Editing an antibody Fv against a CPCC domain protein

The starting design was an antibody Fv, modelled against a cysteine-rich CPCC domain-containing protein from Zavarzinia aquatilis. All structures and outcomes here are computed predictions, and none was measured at the bench.

Target: MLKPPYRCPCCRSRTFYEQGGLEICPVCFWEDDGQGDLDADEVHGGPNGSLSLTAARRNYAACGASDPLYQDSVRPLTEDER

Starting design: VH: EVQLVESGGGLVQPGGSLRLSCAASGFILSGYYMSWVRQAPGKGLEWVSVINTDGTTYYADSVKGRFTISRHNSKNTLYLQMNSLRAEDTAVYYCARQLKNYAVWGQGTTVTVSS VL: DIVMTQSPSFLSASVGDRVTITCRASQGISKFLAWYQQKPGKAPKLLIYAADTLESGVPSRFSGSGSGTEFTLTISSLQPEDFATYYCQQILKLKAVTFGQGTKLEIK

Here is the predicted structure of the unmutated complex.
């Protein structure tokens, strides 16, 4: 497999080799804690802090990062990550 | 004030067991990933283990099967149970609160495994 | 599995010098790298996260750069309190964190 098959649940870029594998998305900096659509409104703590997936998705739409704290550290997705 | 305080270190013979504790104050421990990191005398930092918020645990290969990370939520305390200790486990053991980095560390507790 | 290799392992320098320490990852880690300072008998202290972002309270003479596999920590004008050991850490994979072997910075 030449590229990560799984999408980040926050920015939907193909950046993960596992689902829920505690990887951090290089596009939006969301930590894949296993949250998805069913529990998107919950705050699970850990590296994502006080952010729910819903809040992180809103942040990504607004500034390109799951958390505005990282908006100067993130990058746009590549064509391979689409 | 956010603090982590390790305890339970000491001198133990090879093959022995020891349980380390890490008492957290100023935050709810179960809301964070928590890690153990060790440092042998004169050596670098070595990650040992992490427990995530849902209780899933991961270990370095060097300790897998011998060490168990756990927590007691009502005591706000992290534990490391160390079994089948070896001379190479001699180190200062730190607990650390894990976000995307380790900004909060304890001051460490020393484990000496003497043959 | 991600091996972090620091260079140099030892560095001797004078107060006021510009010091550069490098860290190489065995595979691409994007900007998921942190730098720590450790003084004898103390726990490590976070200096820089996300490769180039200074932790609150860290003096501005510290800076970080890099992405992918090559990373640099720079101290622009060395102070007496900067003599310590420095570690890089990959934070791409939070279930398998690894550190560099350390760079000991000594007073000349």
């Amino acid at each position: 497999m030449l590229k990560p098959p799984y999408r980040c649940p926050c920015c939907r870029s193909r950046t993960f080799y596992e689902q829920g594998g505690l990887e951090i998305c290089p596009v939006c900096f969301w930590e894949d804690d296993g949250q998805g659509d069913l529990d998107a409104d919950e705050v699970h703590g850990g590296p994502n802090g006080s952010l729910s997936l819903t809040a992180a998705r809103r942040n990504y739409a607004a500034c390109g990062a799951s958390d505005p704290l990282y908006q100067d550290s993130v990058r746009p997705l590549t064509e391979d990550e689409r | 004030e956010v603090q982590l305080v390790e305890s339970g270190g000491g001198l133990v013979q090879p093959g022995g067991s020891l349980r380390l504790s890490c008492a957290a104050s100023g935050f709810i421990l179960s809301g964070y990933y928590m890690s153990w990191v060790r440092q042998a005398p004169g050596k670098g930092l070595e990650w040992v283990s992490v427990i995530n918020t849902d209780g899933t645990t991961y270990y370095a290969d060097s300790v897998k099967g011998r060490f168990t990370i756990s927590r007691h939520n009502s005591k706000n305390t992290l534990y490391l149970q160390m079994n089948s200790l070896r001379a190479e486990d001699t180190a200062v053991y730190y607990c650390a609160r894990q976000l995307k980095n380790y900004a909060v560390w304890g001051q460490g507790t020393t484990v000496t495994v003497s043959s | 599995d991600i091996v972090m290799t620091q260079s140099p392992s030892f560095l001797s320098a004078s107060v006021g010098d510009r010091v550069t320490i490098t860290c190489r990852a065995s595979q691409g880690i994007s900007k998921f790298l942190a730098w720590y300072q450790q003084k004898p008998g103390k726990a490590p202290k976070l200096l820089i996260y996300a490769a180039d972002t200074l932790e609150s309270g860290v003096p501005s003479r510290f800076s970080g750069s890099g992405s992918g596999t090559e990373f640099t920590l720079t101290i622009s004008s060395l102070q007496p309190e900067d003599f310590a050991t420095y570690y890089c850490q990959q934070i791409l994979k939070l279930k398998a964190v690894t550190f560099g072997q350390g760079t000991k910075l000594e007073i000349k």

Residues are numbered sequentially along each chain, not by an antibody scheme. Light CDR3 lay along a target strand, with Leu92 and Leu94 making backbone hydrogen bonds to target Ile24 and Leu22, and Lys95 forming a salt bridge with target Glu18. Light Phe32 covered target Ile24, Cys25, Pro26 and Phe29. Heavy Gly31, Thr53 and Lys100 hydrogen-bonded to the backbone of the target loop running from His44 to Pro47. Heavy Tyr33 packed against target Leu22, Glu31, Gly46 and Pro47, and hydrogen-bonded to Glu31. Each design was compared with the best one so far, which I call the template.

In the first design, heavy Y33K with light K31Y and L94M was predicted to reduce binding. Heavy Tyr33 and light Leu94 had both rested on target Glu31 and Pro47, and light Lys31 on target Ser73. The variant could not be placed on the target with confidence, so its contacts were unknown and no single edit could be blamed.

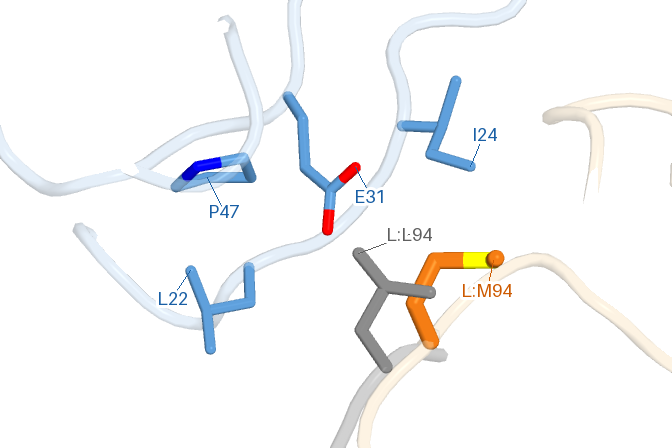
Light L94M beside target Leu22, Ile24, Glu31 and Pro47, with the old side chain gray, the new one orange and the target blue. In every panel, a dashed line is a polar contact in that particular model; the text follows the consensus of the predictions, so the two can differ.

After heavy Y33R alone, the binder likely bound far more loosely, and no reliable pose emerged. Arginine might seem a natural partner for target Glu31, but the tyrosine had offered both a hydrogen bond and a flat ring against Leu22, Gly46 and Pro47. A flexible, charged chain presumably could not do both jobs.

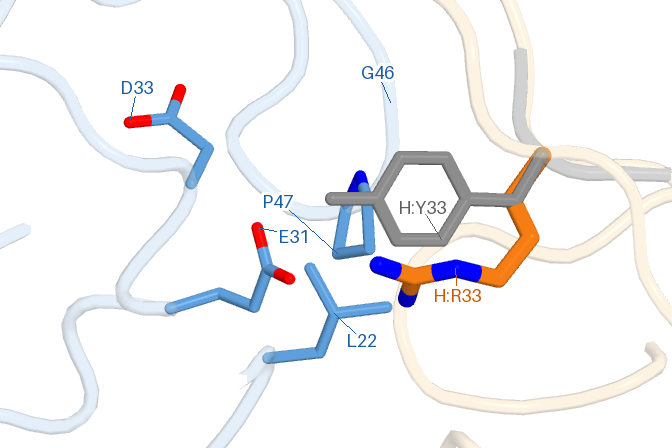
Heavy Y33R laid onto the earlier pose, with target Leu22, Glu31, Asp33, Gly46 and Pro47.

With heavy L99E, the binder was predicted to hold the target more firmly, and this design became the template. Leu99, in CDR3, had only grazed target Gly46 and Pro47, and the glutamate just brushed Pro47. A polar residue may suit a position with so little to bury, but the contacts did not explain the gain.

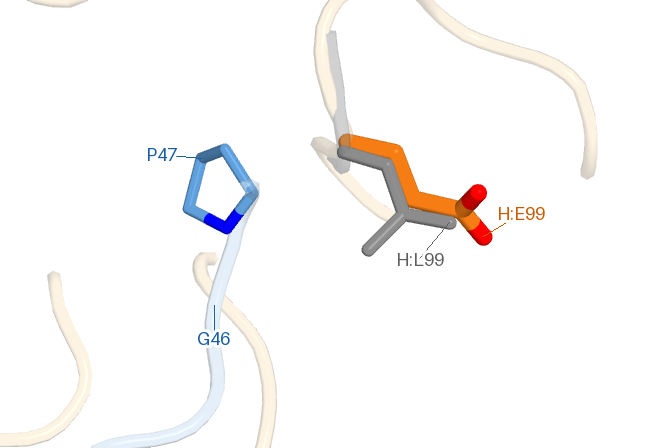
Heavy L99E near target Gly46 and Pro47.

The heavy G31S variant came out as affinity-preserving in the prediction, and the template stayed. This CDR1 position hydrogen-bonded to target Gly46 before and after. The bond ran from backbone to backbone, which probably explains why a small side chain made no difference.

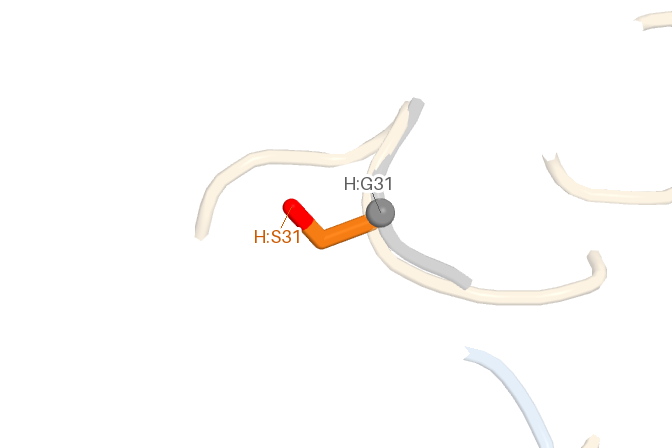
Heavy G31S, with no target residue close enough to be drawn.

My read on heavy D54R with light D52S and L92I was a probable gain in predicted affinity, and all three were carried forward. Heavy Asp54, in CDR2, had no steady contact, whereas the arginine reached the fringe of target Asp33, Gly34 and His44. Light position 52 gave up a faint touch on target Ser73, and light Ile92 kept the backbone bond to target Ile24. Swapping a negative charge for a positive one near an acidic loop could have helped, though no design separated these edits.

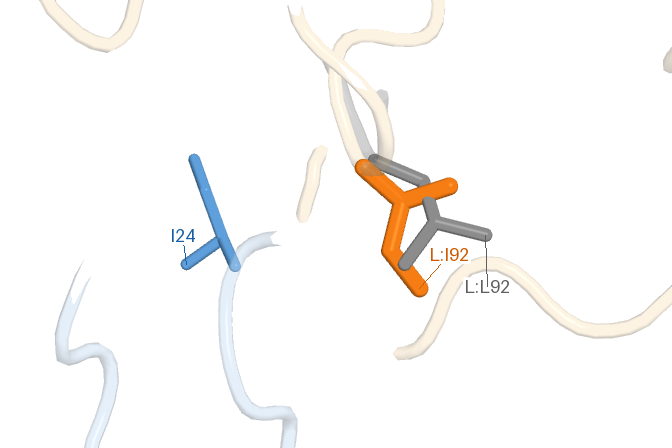
Light L92I beside target Ile24.

In this new template, heavy Y33W with light I91F and I92M sharply reduced predicted binding, leaving no trustworthy pose. The edits enlarged heavy Tyr33 and light Ile91, which had skimmed target Ile24, and replaced the residue whose backbone paired with Ile24. Crowding was plausible, as was losing the tyrosine's bond to target Glu31, but I could not tell these apart.

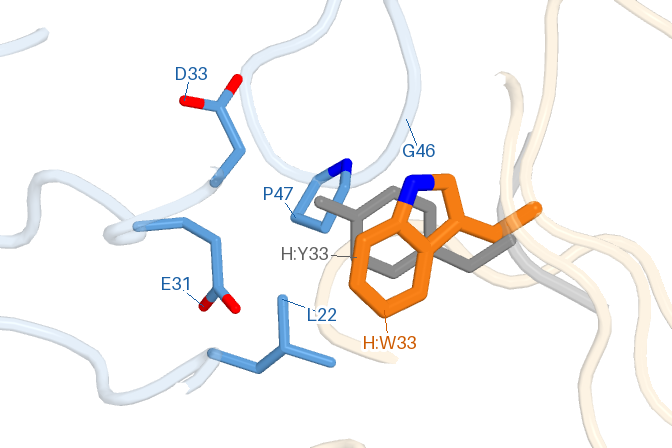
Heavy Y33W among target Leu22, Glu31, Asp33, Gly46 and Pro47.

After heavy Y32R, the binder was expected to bind more loosely. Tyrosine and arginine alike made only glancing contact with target Gly46, so the interface offered no clear reason. The ring may have helped shape CDR1, where it sat between the contact residues Gly31 and Tyr33.

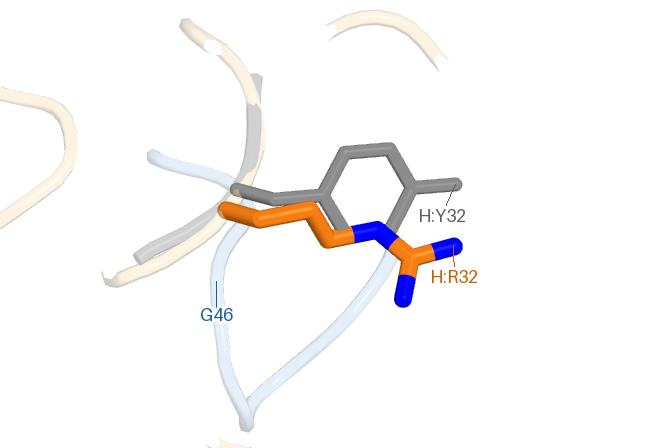
Heavy Y32R near target Gly46.

With light F32A, the modelled binder held the target more firmly, and this became the template. The CDR1 ring had packed against target Ile24, Cys25, Pro26 and Phe29, while alanine hardly reached Phe29. Elsewhere, light Lys93 lost its packing on target Glu23, but heavy Lys100 now met target Phe29, and light Tyr49 and Ala50 settled onto target Leu69 and Tyr70, respectively. My inference is that the ring, for all its contacts, had been holding neighbouring surfaces apart.

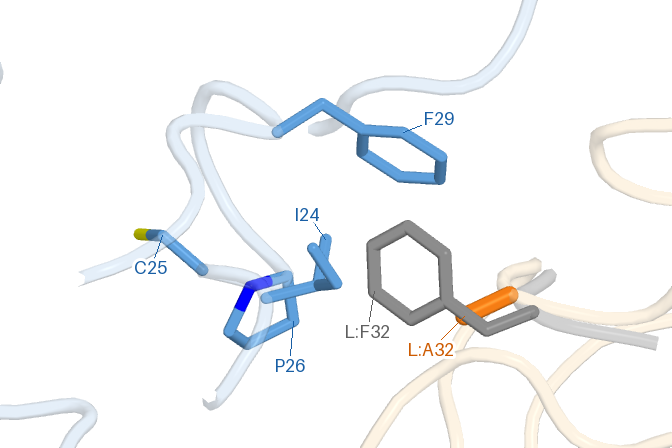
Light F32A facing target Ile24, Cys25, Pro26 and Phe29.

The heavy Y58F variant was computed to be affinity-preserving, and was not kept. Either ring packed against target Leu22 from CDR2, suggesting that the hydroxyl added little to this hydrophobic contact.

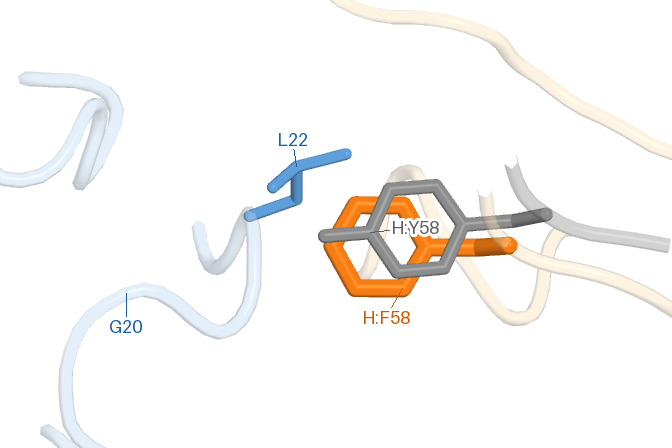
Heavy Y58F beside target Gly20 and Leu22.

My read on light A32Y was a large loss in predicted affinity. Tyrosine restored the packing on target Ile24, Cys25, Pro26 and Phe29 and added a hydrogen bond to the Cys25 backbone, while heavy Lys100 gained packing on target Pro47. However, Lys100 and light Ala50 both came off target Tyr70, and light Tyr49 left target Leu69. As with phenylalanine, a ring here seemed to buy local contact at the expense of a better fit against that loop.

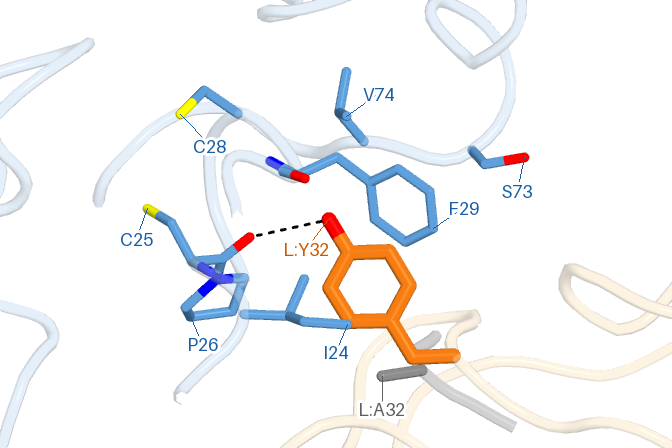
Light A32Y with target Ile24, Cys25, Pro26, Cys28, Phe29, Ser73 and Val74.

In this binder, heavy Y58H with light S30R and L94D was predicted to reduce binding severely, and the pose became uncertain. Heavy Tyr58 had packed on target Leu22, light Ser30 on target Pro26, and light Leu94 among target Ile24, Glu31 and Pro47. An aspartate in that largely nonpolar spot, next to a glutamate, looked unfavourable, but the other edits may have contributed.

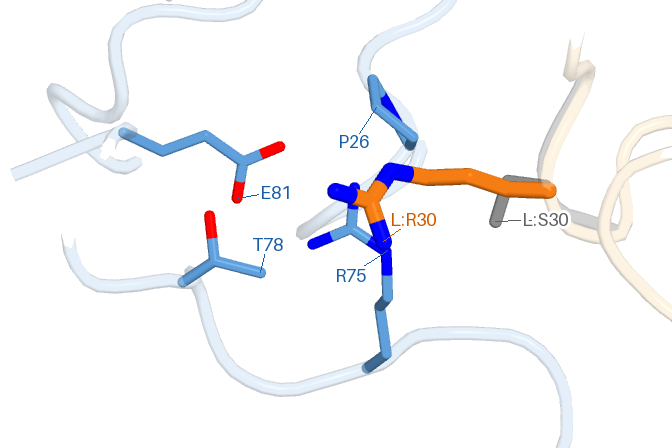
Light S30R laid onto the earlier pose, with target Pro26, Arg75, Thr78 and Glu81.

After heavy T53Q, the model suggested looser binding. Glutamine kept this CDR2 position's hydrogen bond to the backbone of target His44 and even added packing on that residue, so the contacts did not account for the loss. Perhaps the longer side chain cost more to hold in place than threonine.

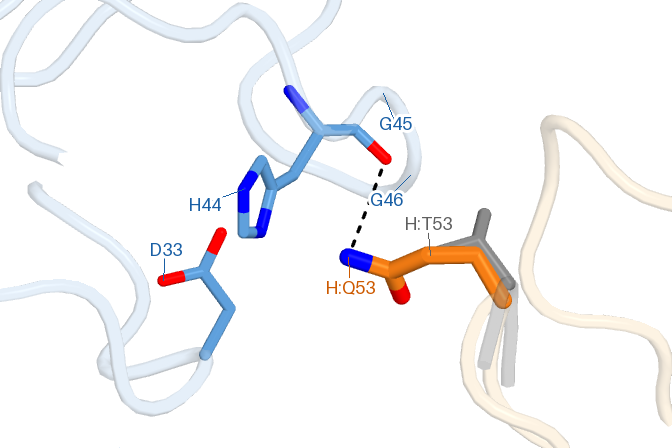
Heavy T53Q near target Asp33, His44, Gly45 and Gly46.

With heavy Y33K, this time on its own, the binder was predicted to hold the target far less firmly and had no dependable pose. As with arginine, a possible charge pair with target Glu31 apparently could not replace the tyrosine's hydrogen bond and ring packing.

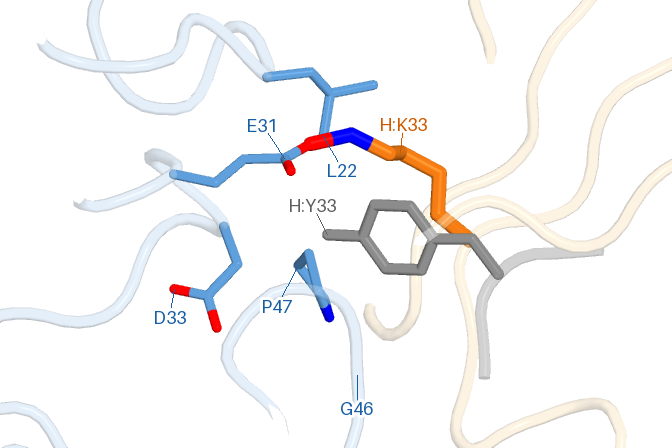
Heavy Y33K among target Leu22, Glu31, Asp33, Gly46 and Pro47.

The light Y49M variant was modelled as affinity-preserving, so the template was unchanged. This framework tyrosine had packed on target Leu69 and Tyr70, whereas methionine made no lasting contact. That packing seemed dispensable, so it was probably not the main benefit of light Ala32.

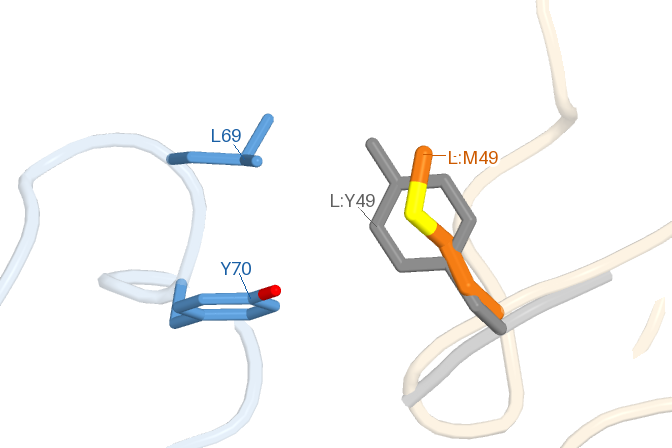
Light Y49M near target Leu69 and Tyr70.

My read on light S30H, I91L and L94P together was a steep fall in predicted affinity, with no credible pose. Ser30 had rested on target Pro26 and Ile91 had just reached target Ile24, while Leu94 paired with the backbone of target Leu22. Proline lacks an amide hydrogen and restricts the backbone, so it could have disturbed that pairing, although it was never tried alone.

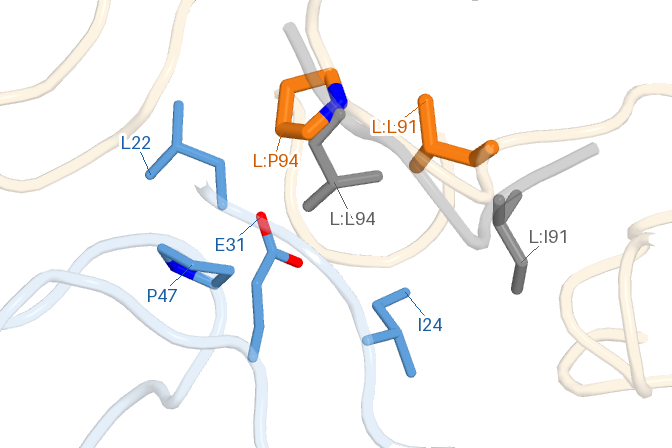
Light L94P and I91L with target Leu22, Ile24, Glu31 and Pro47.

In this binder, heavy N52T boosted predicted binding and was kept. The CDR2 asparagine had only skirted target Leu22, while threonine packed against it. Its methyl group probably suited the leucine better than a polar amide did.

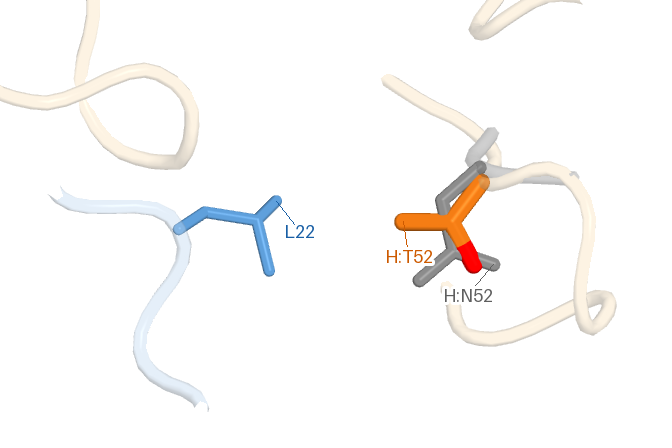
Heavy N52T beside target Leu22.

That design was the best overall, with much stronger predicted binding than the start and a confidently modelled interface. It carried heavy N52T, D54R and L99E, and light F32A, D52S and L92I. In this model, heavy Arg54 formed a salt bridge with target Asp39.

Final design: VH: EVQLVESGGGLVQPGGSLRLSCAASGFILSGYYMSWVRQAPGKGLEWVSVITTRGTTYYADSVKGRFTISRHNSKNTLYLQMNSLRAEDTAVYYCARQEKNYAVWGQGTTVTVSS VL: DIVMTQSPSFLSASVGDRVTITCRASQGISKALAWYQQKPGKAPKLLIYAASTLESGVPSRFSGSGSGTEFTLTISSLQPEDFATYYCQQIIKLKAVTFGQGTKLEIK

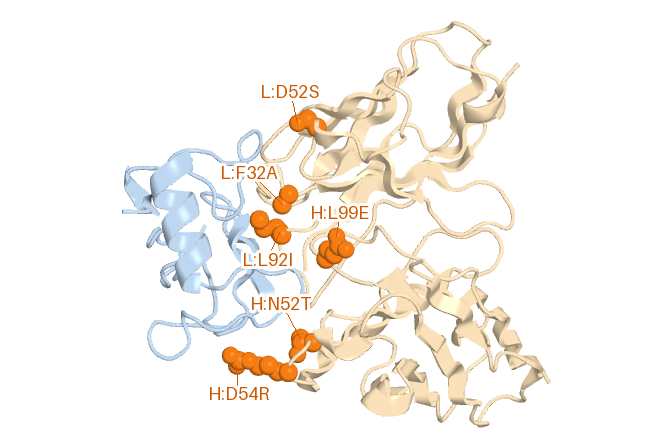
The whole final complex, with the target pale blue, the binder pale orange and side chains that differ from the start as orange spheres.

The predictions favoured a binder anchored on the target's Leu22 to Ile24 strand and His44 to Pro47 loop. Heavy position 33 wanted tyrosine, packing between them and bonding to target Glu31. Target Leu22 was best covered by threonine at heavy 52 and a tyrosine or phenylalanine ring at heavy 58. The best model also retained light CDR3's backbone pairing, light Leu94 and heavy Lys100, with light Lys95 and heavy Arg54 meeting target acids, though none was tested in isolation. Light 32 did best small, heavy 53 as compact threonine and heavy 99 as glutamate, while heavy 31 and light 49 tolerated the changes tried.

The predictions argued against lysine or arginine at heavy 33, arginine at heavy 32, glutamine at heavy 53 and an aromatic ring at light 32. Every design that replaced light Leu94 also fared worse, always alongside other edits. On this target, added contact at one residue was not enough to improve predicted binding, and the fit of the surrounding surface seemed to matter more.